The target is the flagellar assembly factor FliW from Nitrosomonadales, possibly one domain of it. Its site consists of several loops and the strands beside them, and the binder is a 115-residue nanobody.

Target sequence: MKFTLTRFGSEVVDIDPQTVVSFPRGIAPFDKCTQYKLFHEEGKPSVFWLQSLDEADILFSVTDPSLLNLNYDVTLSEEEQALLEAEPGEELLLAVILYKNEMGVQANSRAPIILNINKRLGLQKTLQEIELQVSIKGS

Starting nanobody: QVQLVESGGGLVQAGGSLRLSCAASGFTVSDNIMAWYRQAPGKEREWVAAIMSGSNRTKYADSVKGRFTISRDNAKNTVYLQMNSLKPEDTAVYYCYVMYDGNYWGQGTQVTVSA

Predicted starting complex, target first:
Amino acid sequence: MKFTLTRFGSEVVDIDPQTVVSFPRGIAPFDKCTQYKLFHEEGKPSVFWLQSLDEADILFSVTDPSLLNLNYDVTLSEEEQALLEAEPGEELLLAVILYKNEMGVQANSRAPIILNINKRLGLQKTLQEIELQVSIKGS
Amino acid sequence: QVQLVESGGGLVQAGGSLRLSCAASGFTVSDNIMAWYRQAPGKEREWVAAIMSGSNRTKYADSVKGRFTISRDNAKNTVYLQMNSLKPEDTAVYYCYVMYDGNYWGQGTQVTVSA
């Protein structure tokens, strides 16, 4: 599948449909963008992009939350398990959206992305306060 | 503490206009993705318009393109939704949204468009 990356000077890339991740509920605020491709940013091994295939100028920078000392204790509802087609014992991956403000790079840490890579499905989950465990480095 | 307070809703006739305001505190509106959602009776909330961080790039749902305009006033830390050519199907509670350390919505403001 050919896709034009508008943020990178309209580069045309070939997207393998077998590598597309579907977000049935989207990623806030863009609830109608459900099809994403994960790109690795060259020169930044810990940063990836989730590029919308529905709207070419929509993308999110994401990283592994463990690199930010964020440790999650997340319990998925029956609906969330169904949306991810999660099976017992299946390992799910976590990512967090990064954004930038005057204080530097920040994380959307209370709404991580949960990925079932084997099924190519993703879900953004808003956490209740008790589901977030933050490790304090140096203890 | 993140707070979003919407105002400016009300009753308006079809074809009319309204301007919604979202007063923000606890973060800087220019540094974050801001958006408006709406929720009609019996329906899920849906995204309407967004303004991107660090720029004035804007995006709109197809149902409102050409009629609605999202903007911000950084000095007042406020986001606006100018709604023109209103239709009865625009009747909903409108919510302000920010992508910050989490996803936050305000309490909403009712917009009612009569035929």

Numbering is sequential along each chain and follows no antibody scheme. The site includes the target's Pro29–Phe30 loop, acidic Glu55 and Asp57, strand residues Phe60, Ile97 and Tyr99, and the loop from Asn108 to Arg110.

All structures and binding effects here are inferred by computation rather than measured. Each candidate mutates the template, the best nanobody so far, and its mutations carry forward only if it becomes the new template.

## Candidate 1

Is the Met99→Leu variant predicted to bind more strongly?

Prediction: No, it appears to bind much more weakly. Methionine rests against target Phe60 and Ile97, whereas leucine meets Asn108, and binder Tyr100 loses its backbone hydrogen bond to that asparagine. The shorter, branched side chain probably fits the hydrophobic patch poorly.

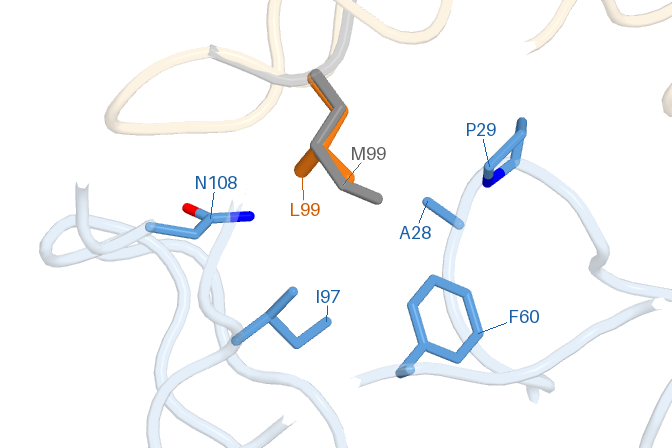
Met99→Leu, with the old side chain gray, the new one orange, and target residues including Phe60, Ile97 and Asn108 blue. Dashes in these pictures mark polar contacts in a single prediction; some don't hold up in repeat predictions, and the text doesn't count them.

## Candidate 2

Does Ala35→Arg + Tyr100→Trp weaken predicted binding?

Prediction: Yes, greatly. In the template, Ala35 sits against target Pro29, and Tyr100 against target Tyr99. The variant cannot be placed reliably. Arginine may crowd the proline, but either mutation could be responsible.

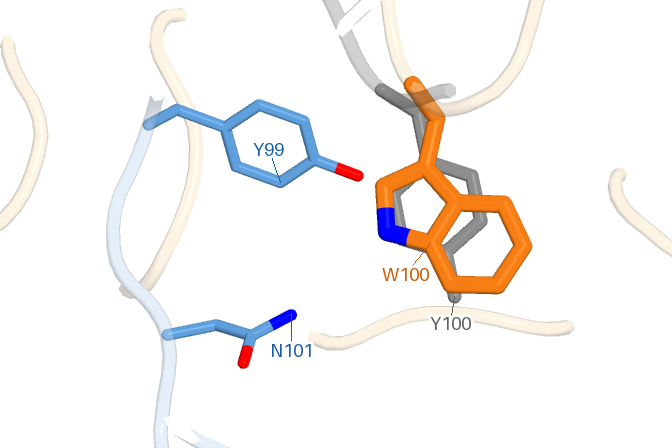
Tyr100→Trp, overlaid on the template's pose, near target Tyr99 and Asn101.

## Candidate 3

What consequence does Asp101→Ser have for modelled binding?

Prediction: Binding becomes weaker. Serine keeps the backbone hydrogen bonds to target Tyr99, Ser109 and Arg110 but loses the salt bridge to Arg110, which may contribute. Binder Arg57 also comes near the like-charged target Arg7.

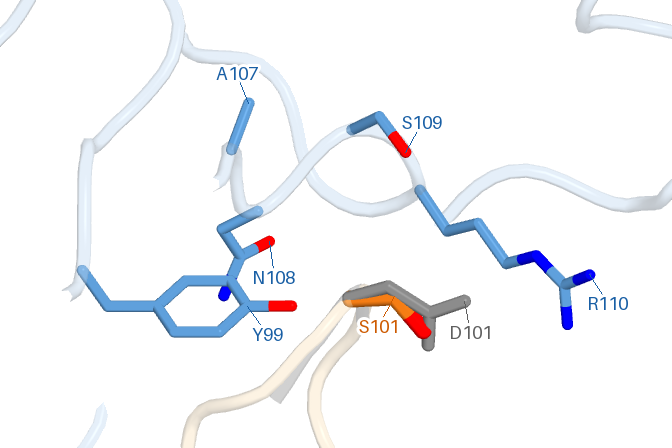
Asp101→Ser beside target Tyr99, Ser109 and Arg110.

## Candidate 4

True or false: Asn32→His would boost predicted affinity.

Prediction: True, affinity goes up. Asparagine only grazes target Tyr99, while histidine packs against it and binder Tyr100 gives up that contact. A ring at position 32 plausibly suits the aromatic surface. This candidate becomes the template.

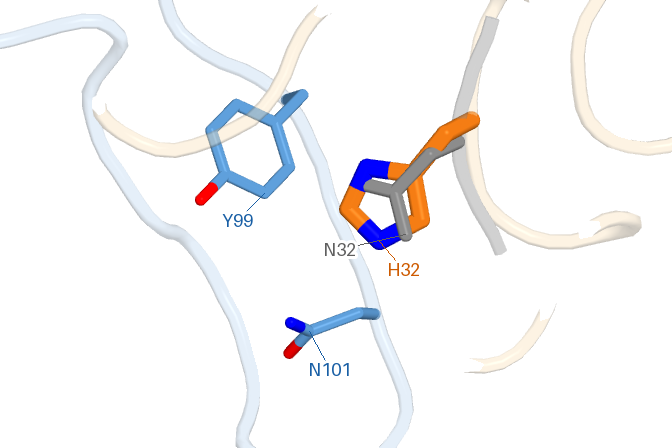
Asn32→His beside target Tyr99 and Asn101.

## Candidate 5

Suppose Ile33→Asn + Arg57→Lys is swapped in. Would that be an upgrade for computed binding?

Prediction: No, a downgrade. Position 33 still touches target Pro29, but binder Trp47 trades its packing against Pro29 and Phe30 for a hydrogen bond to the proline's backbone. Lysine lacks arginine's hydrogen bond to the backbone of target Asp57. Either the added polarity or the lost bond could matter.

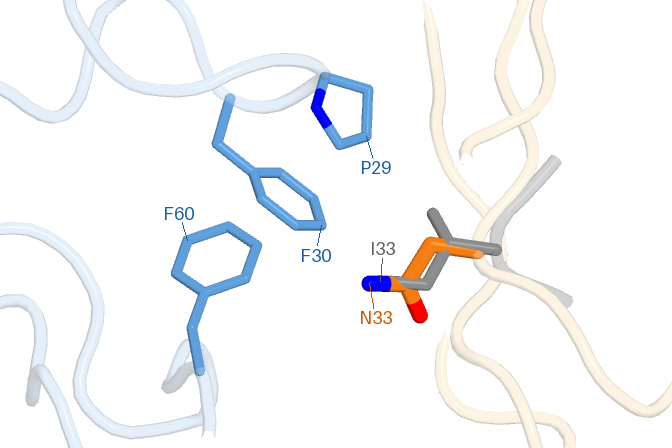
Ile33→Asn near target Pro29, Phe30 and Phe60.

## Candidate 6

Is the Lys59→Gln + Met99→His variant predicted to bind more strongly?

Prediction: No, it appears to bind far more weakly. Neutral glutamine loses lysine's salt bridges to target Glu55 and Asp57. Histidine stays against target Ile97 but leaves Tyr99 and hydrogen-bonds to Asn108. Lost charge pairing and a polar ring on a hydrophobic patch are both plausible costs.

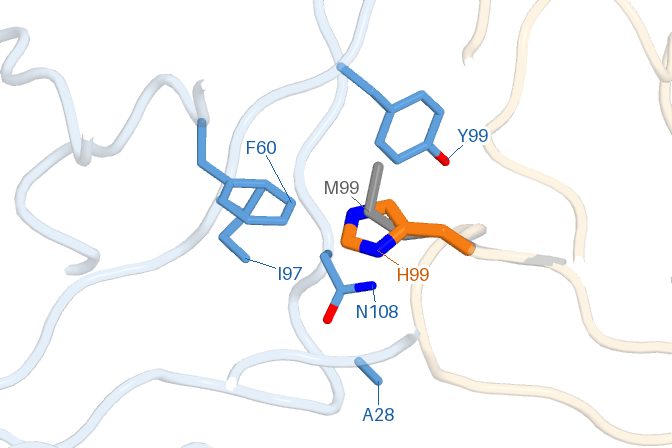
Met99→His among target Phe60, Ile97, Tyr99 and Asn108.

## Candidate 7

Does Ile33→Tyr + Tyr97→Lys weaken predicted binding?

Prediction: Yes, severely. Both original side chains lie against target Pro29. The variant docks differently, with binder Tyr33 against target Arg25, Glu79 and Leu83, and binder Lys97 near the like-charged Arg25. Added bulk and charge probably disrupt the cradle around the proline.

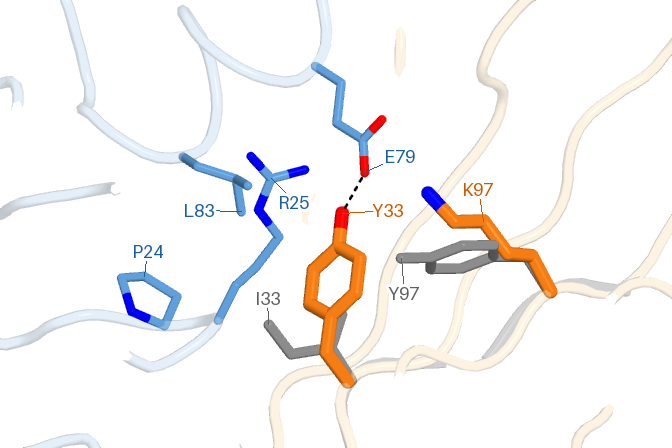
Ile33→Tyr + Tyr97→Lys, with the old binder overlaid on the new pose, near target Arg25, Glu79 and Leu83.

## Candidate 8

What consequence does Tyr100→Asp + Asp101→Glu have for modelled binding?

Prediction: Binding becomes much weaker. Position 100 keeps its backbone bond to target Asn108. Glutamate retains the backbone pairing with target Ser109 and Arg110, but loses the Arg110 salt bridge and the bond to Tyr99. Its extra length may spoil the geometry, though the neighbouring mutation could also contribute.

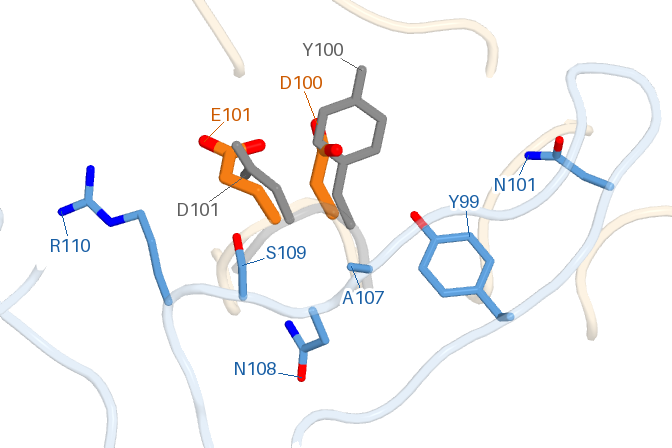
Tyr100→Asp + Asp101→Glu beside target Tyr99 and Asn108 through Arg110.

## Candidate 9

True or false: Thr28→Ser + Ala35→Pro would boost predicted affinity.

Prediction: False; affinity drops sharply. The template's Thr28 only brushes target Glu102, while its Ala35 contacts target Pro29. No dependable pose emerges for the variant. Proline, which can distort a strand, is the likelier cause but is not tested alone.

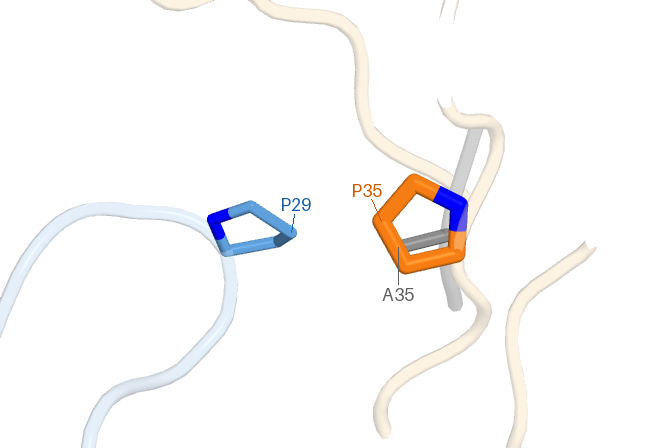
Ala35→Pro beside target Pro29.

## Candidate 10

Suppose Met52→Leu + Tyr100→Gly is swapped in. Would that be an upgrade for computed binding?

Prediction: Yes, an upgrade. Leucine preserves the hydrophobic contact with target Phe30, and glycine the backbone bond to target Asn108. Binder Asp31 loses both a repulsion and a hydrogen bond with target Glu102, and binder Arg57 loses its bond to target Asp57. These contacts do not clearly explain the gain. Both mutations enter the template.

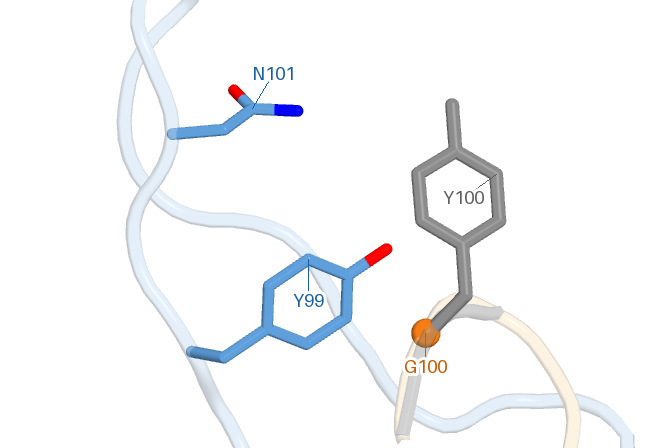
Tyr100→Gly near target Tyr99 and Asn101.

## Candidate 11

Is the His32→Tyr + Asp101→Ala variant predicted to bind more strongly?

Prediction: No, it appears to bind much more weakly. Both original residues contact target Tyr99, and binder Asp101 also pairs with the backbone of target Ser109 and Arg110. The variant's placement is too uncertain to show which change matters.

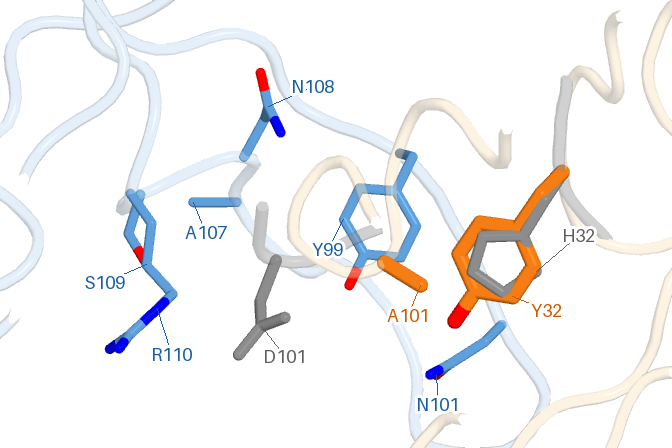
His32→Tyr + Asp101→Ala, overlaid on the template's pose, near target Tyr99, Ser109 and Arg110.

## Candidate 12

Does Lys59→Met weaken predicted binding?

Prediction: Yes, it does. Methionine lies against target Phe30, Asp57 and Ile58 but cannot form lysine's salt bridges to Glu55 and Asp57. At this acidic patch, positive charge seems worth more than extra hydrophobic contact.

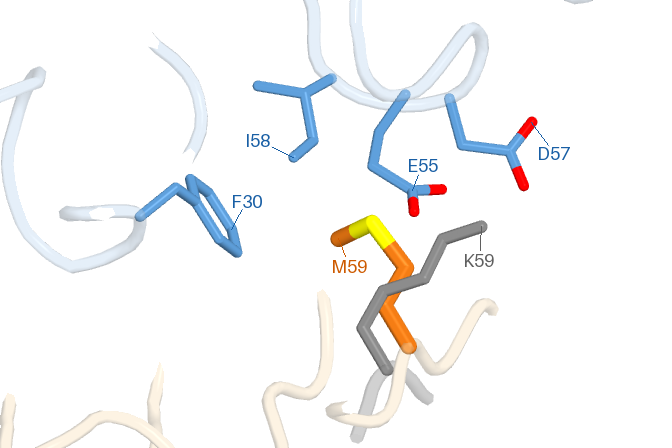
Lys59→Met among target Phe30, Glu55, Asp57 and Ile58.

## Candidate 13

What consequence does Asp101→Ser have for modelled binding in the current template?

Prediction: Binding becomes far weaker. The backbone bonds to target Tyr99, Ser109 and Arg110 persist, and this template shows no Arg110 salt bridge to lose. The contacts leave the drop unexplained, suggesting that aspartate's value goes beyond that bridge.

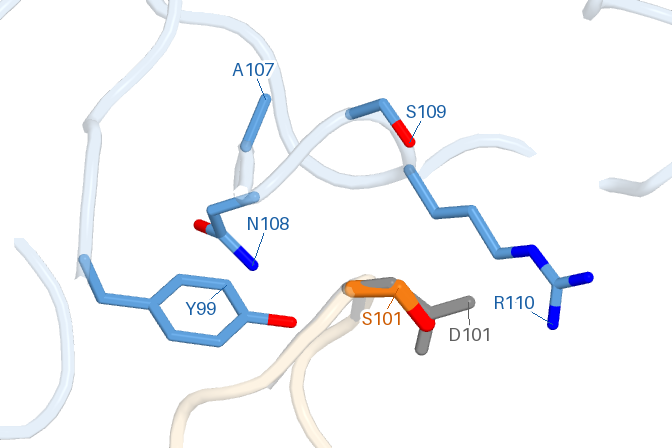
Asp101→Ser beside target Tyr99 and Ala107 through Arg110.

## Candidate 14

True or false: Asp101→Ala + Gly102→Asn would boost predicted affinity.

Prediction: False; affinity falls steeply. The original pair makes backbone bonds to target Tyr99 and Asn108 through Arg110, while the variant has no reliable pose. Either replacement might alter the loop shape that presents those bonds.

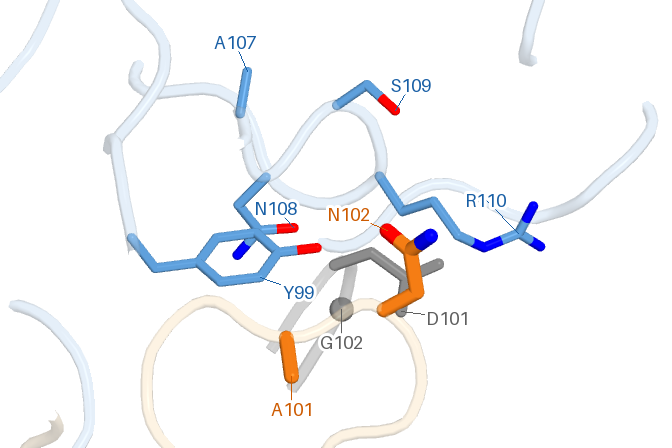
Asp101→Ala + Gly102→Asn near target Tyr99, Asn108, Ser109 and Arg110.

## Candidate 15

Suppose Asp31→Glu + Gly100→Tyr is swapped in. Would that be an upgrade for computed binding?

Prediction: No, more of a wash. Glutamate keeps the contact with target Asn101 and hydrogen-bonds to the backbone of Glu102, whose negative charge may offset the benefit. Tyrosine retains the backbone bond to target Asn108, and binder Met99 regains target Phe60. The template stays.

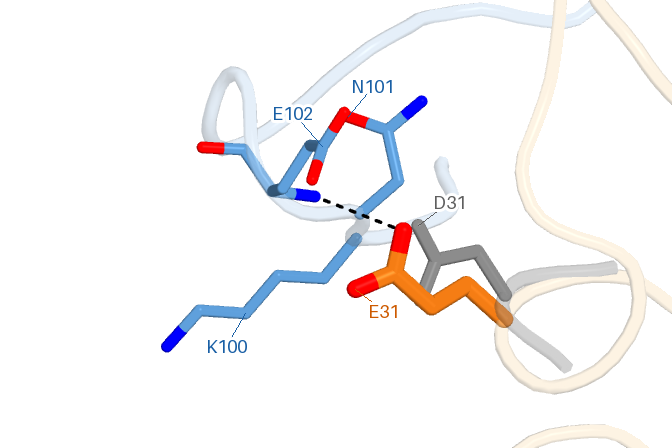
Asp31→Glu beside target Lys100, Asn101 and Glu102.

## Candidate 16

Is the Gly100→Leu variant predicted to bind more strongly?

Prediction: No, it appears to bind more weakly. The backbone bond to target Asn108 is unchanged, so the contacts offer no reason. Bulk alone is an unlikely cause, since candidate 15 accommodates tyrosine.

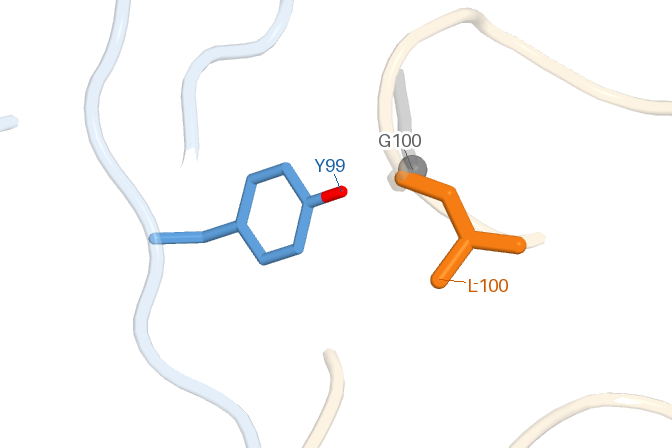
Gly100→Leu near target Tyr99.

## Candidate 17

Does Thr28→Lys + Gly100→Tyr weaken predicted binding?

Prediction: No, binding looks about the same. Lysine forms a salt bridge with target Glu102 where threonine has no lasting contact, and position 100 still bonds to target Asn108. The new bridge may be worth little, or tyrosine may cancel its benefit. Neither mutation is kept.

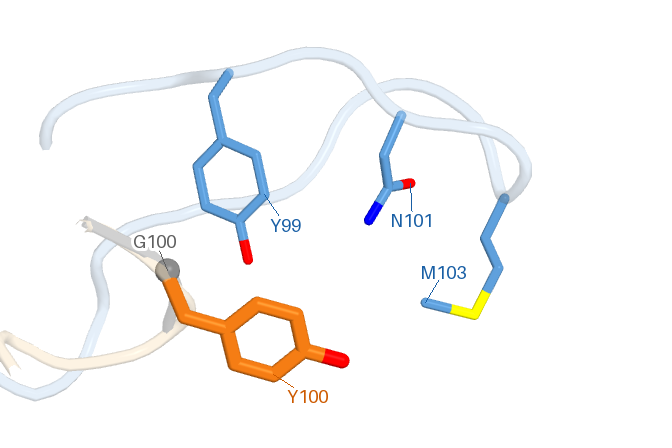
Gly100→Tyr near target Tyr99, Asn101 and Met103.

## Candidate 18

What consequence does Arg57→Ile + Gly100→Ala have for modelled binding?

Prediction: Binding becomes stronger. Isoleucine settles against target Asp57, whereas arginine makes no consistent contact in this template. Alanine keeps the backbone bond to target Asn108. The gain could come from added packing, a less flexible loop, or both. This candidate becomes the template.

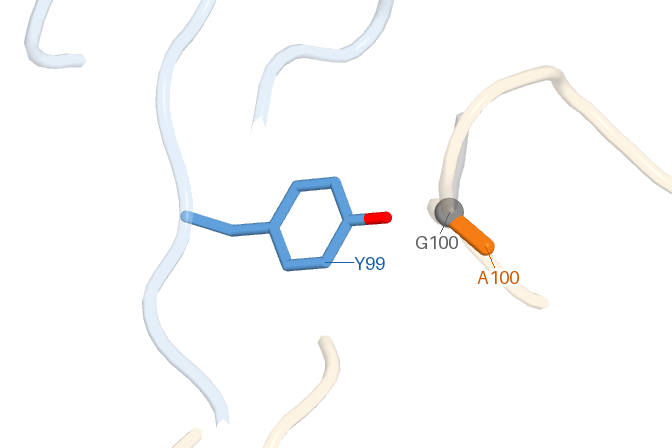
Gly100→Ala near target Tyr99.

## What FliW wants from a binder

Candidate 18 is the best design overall. It carries Asn32→His + Met52→Leu + Arg57→Ile + Tyr100→Ala and is predicted to bind far more strongly than the starting nanobody, with a confidently modelled interface.

Final nanobody: QVQLVESGGGLVQAGGSLRLSCAASGFTVSDHIMAWYRQAPGKEREWVAAILSGSNITKYADSVKGRFTISRDNAKNTVYLQMNSLKPEDTAVYYCYVMADGNYWGQGTQVTVSA

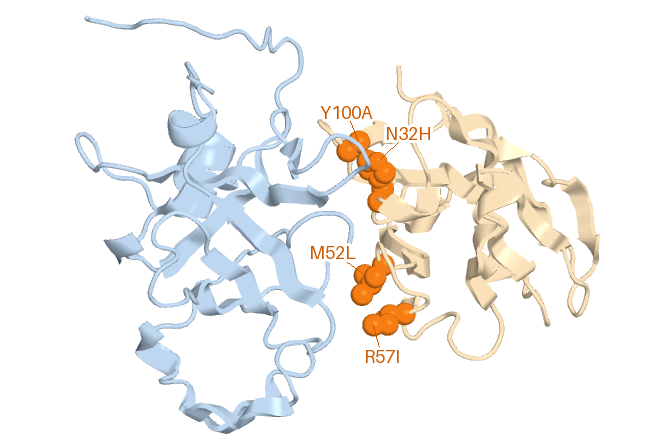
The final complex, with the target pale blue, the binder pale orange, and side chains that differ from the start as orange spheres.

The predictions favor a hydrophobic cradle around target Pro29 and Phe30, formed by binder Ile33, Ala35, Tyr37, Trp47, Ala50, Leu52 and Tyr97. Candidates that put polar, charged or proline residues into it fare poorly, although each carries two mutations.

Single mutations give firmer support to four binder residues: flexible, hydrophobic Met99 against target Ile97, the His32 ring against target Tyr99, positive Lys59 at target Glu55 and Asp57, and short, acidic Asp101 beside target Arg110. The predictions argue against branching at 99, removing the charge at 59, or replacing the aspartate at 101.

Binder positions 100 to 102 hold the target's Asn108–Arg110 loop through backbone hydrogen bonds. The favored designs keep Gly102 and have glycine or alanine at 100, where tyrosine appears tolerable and leucine is best avoided. Those small residues at 100 arrive together with Leu52 or Ile57, so the predictions favor the combinations without showing which member earns the gain.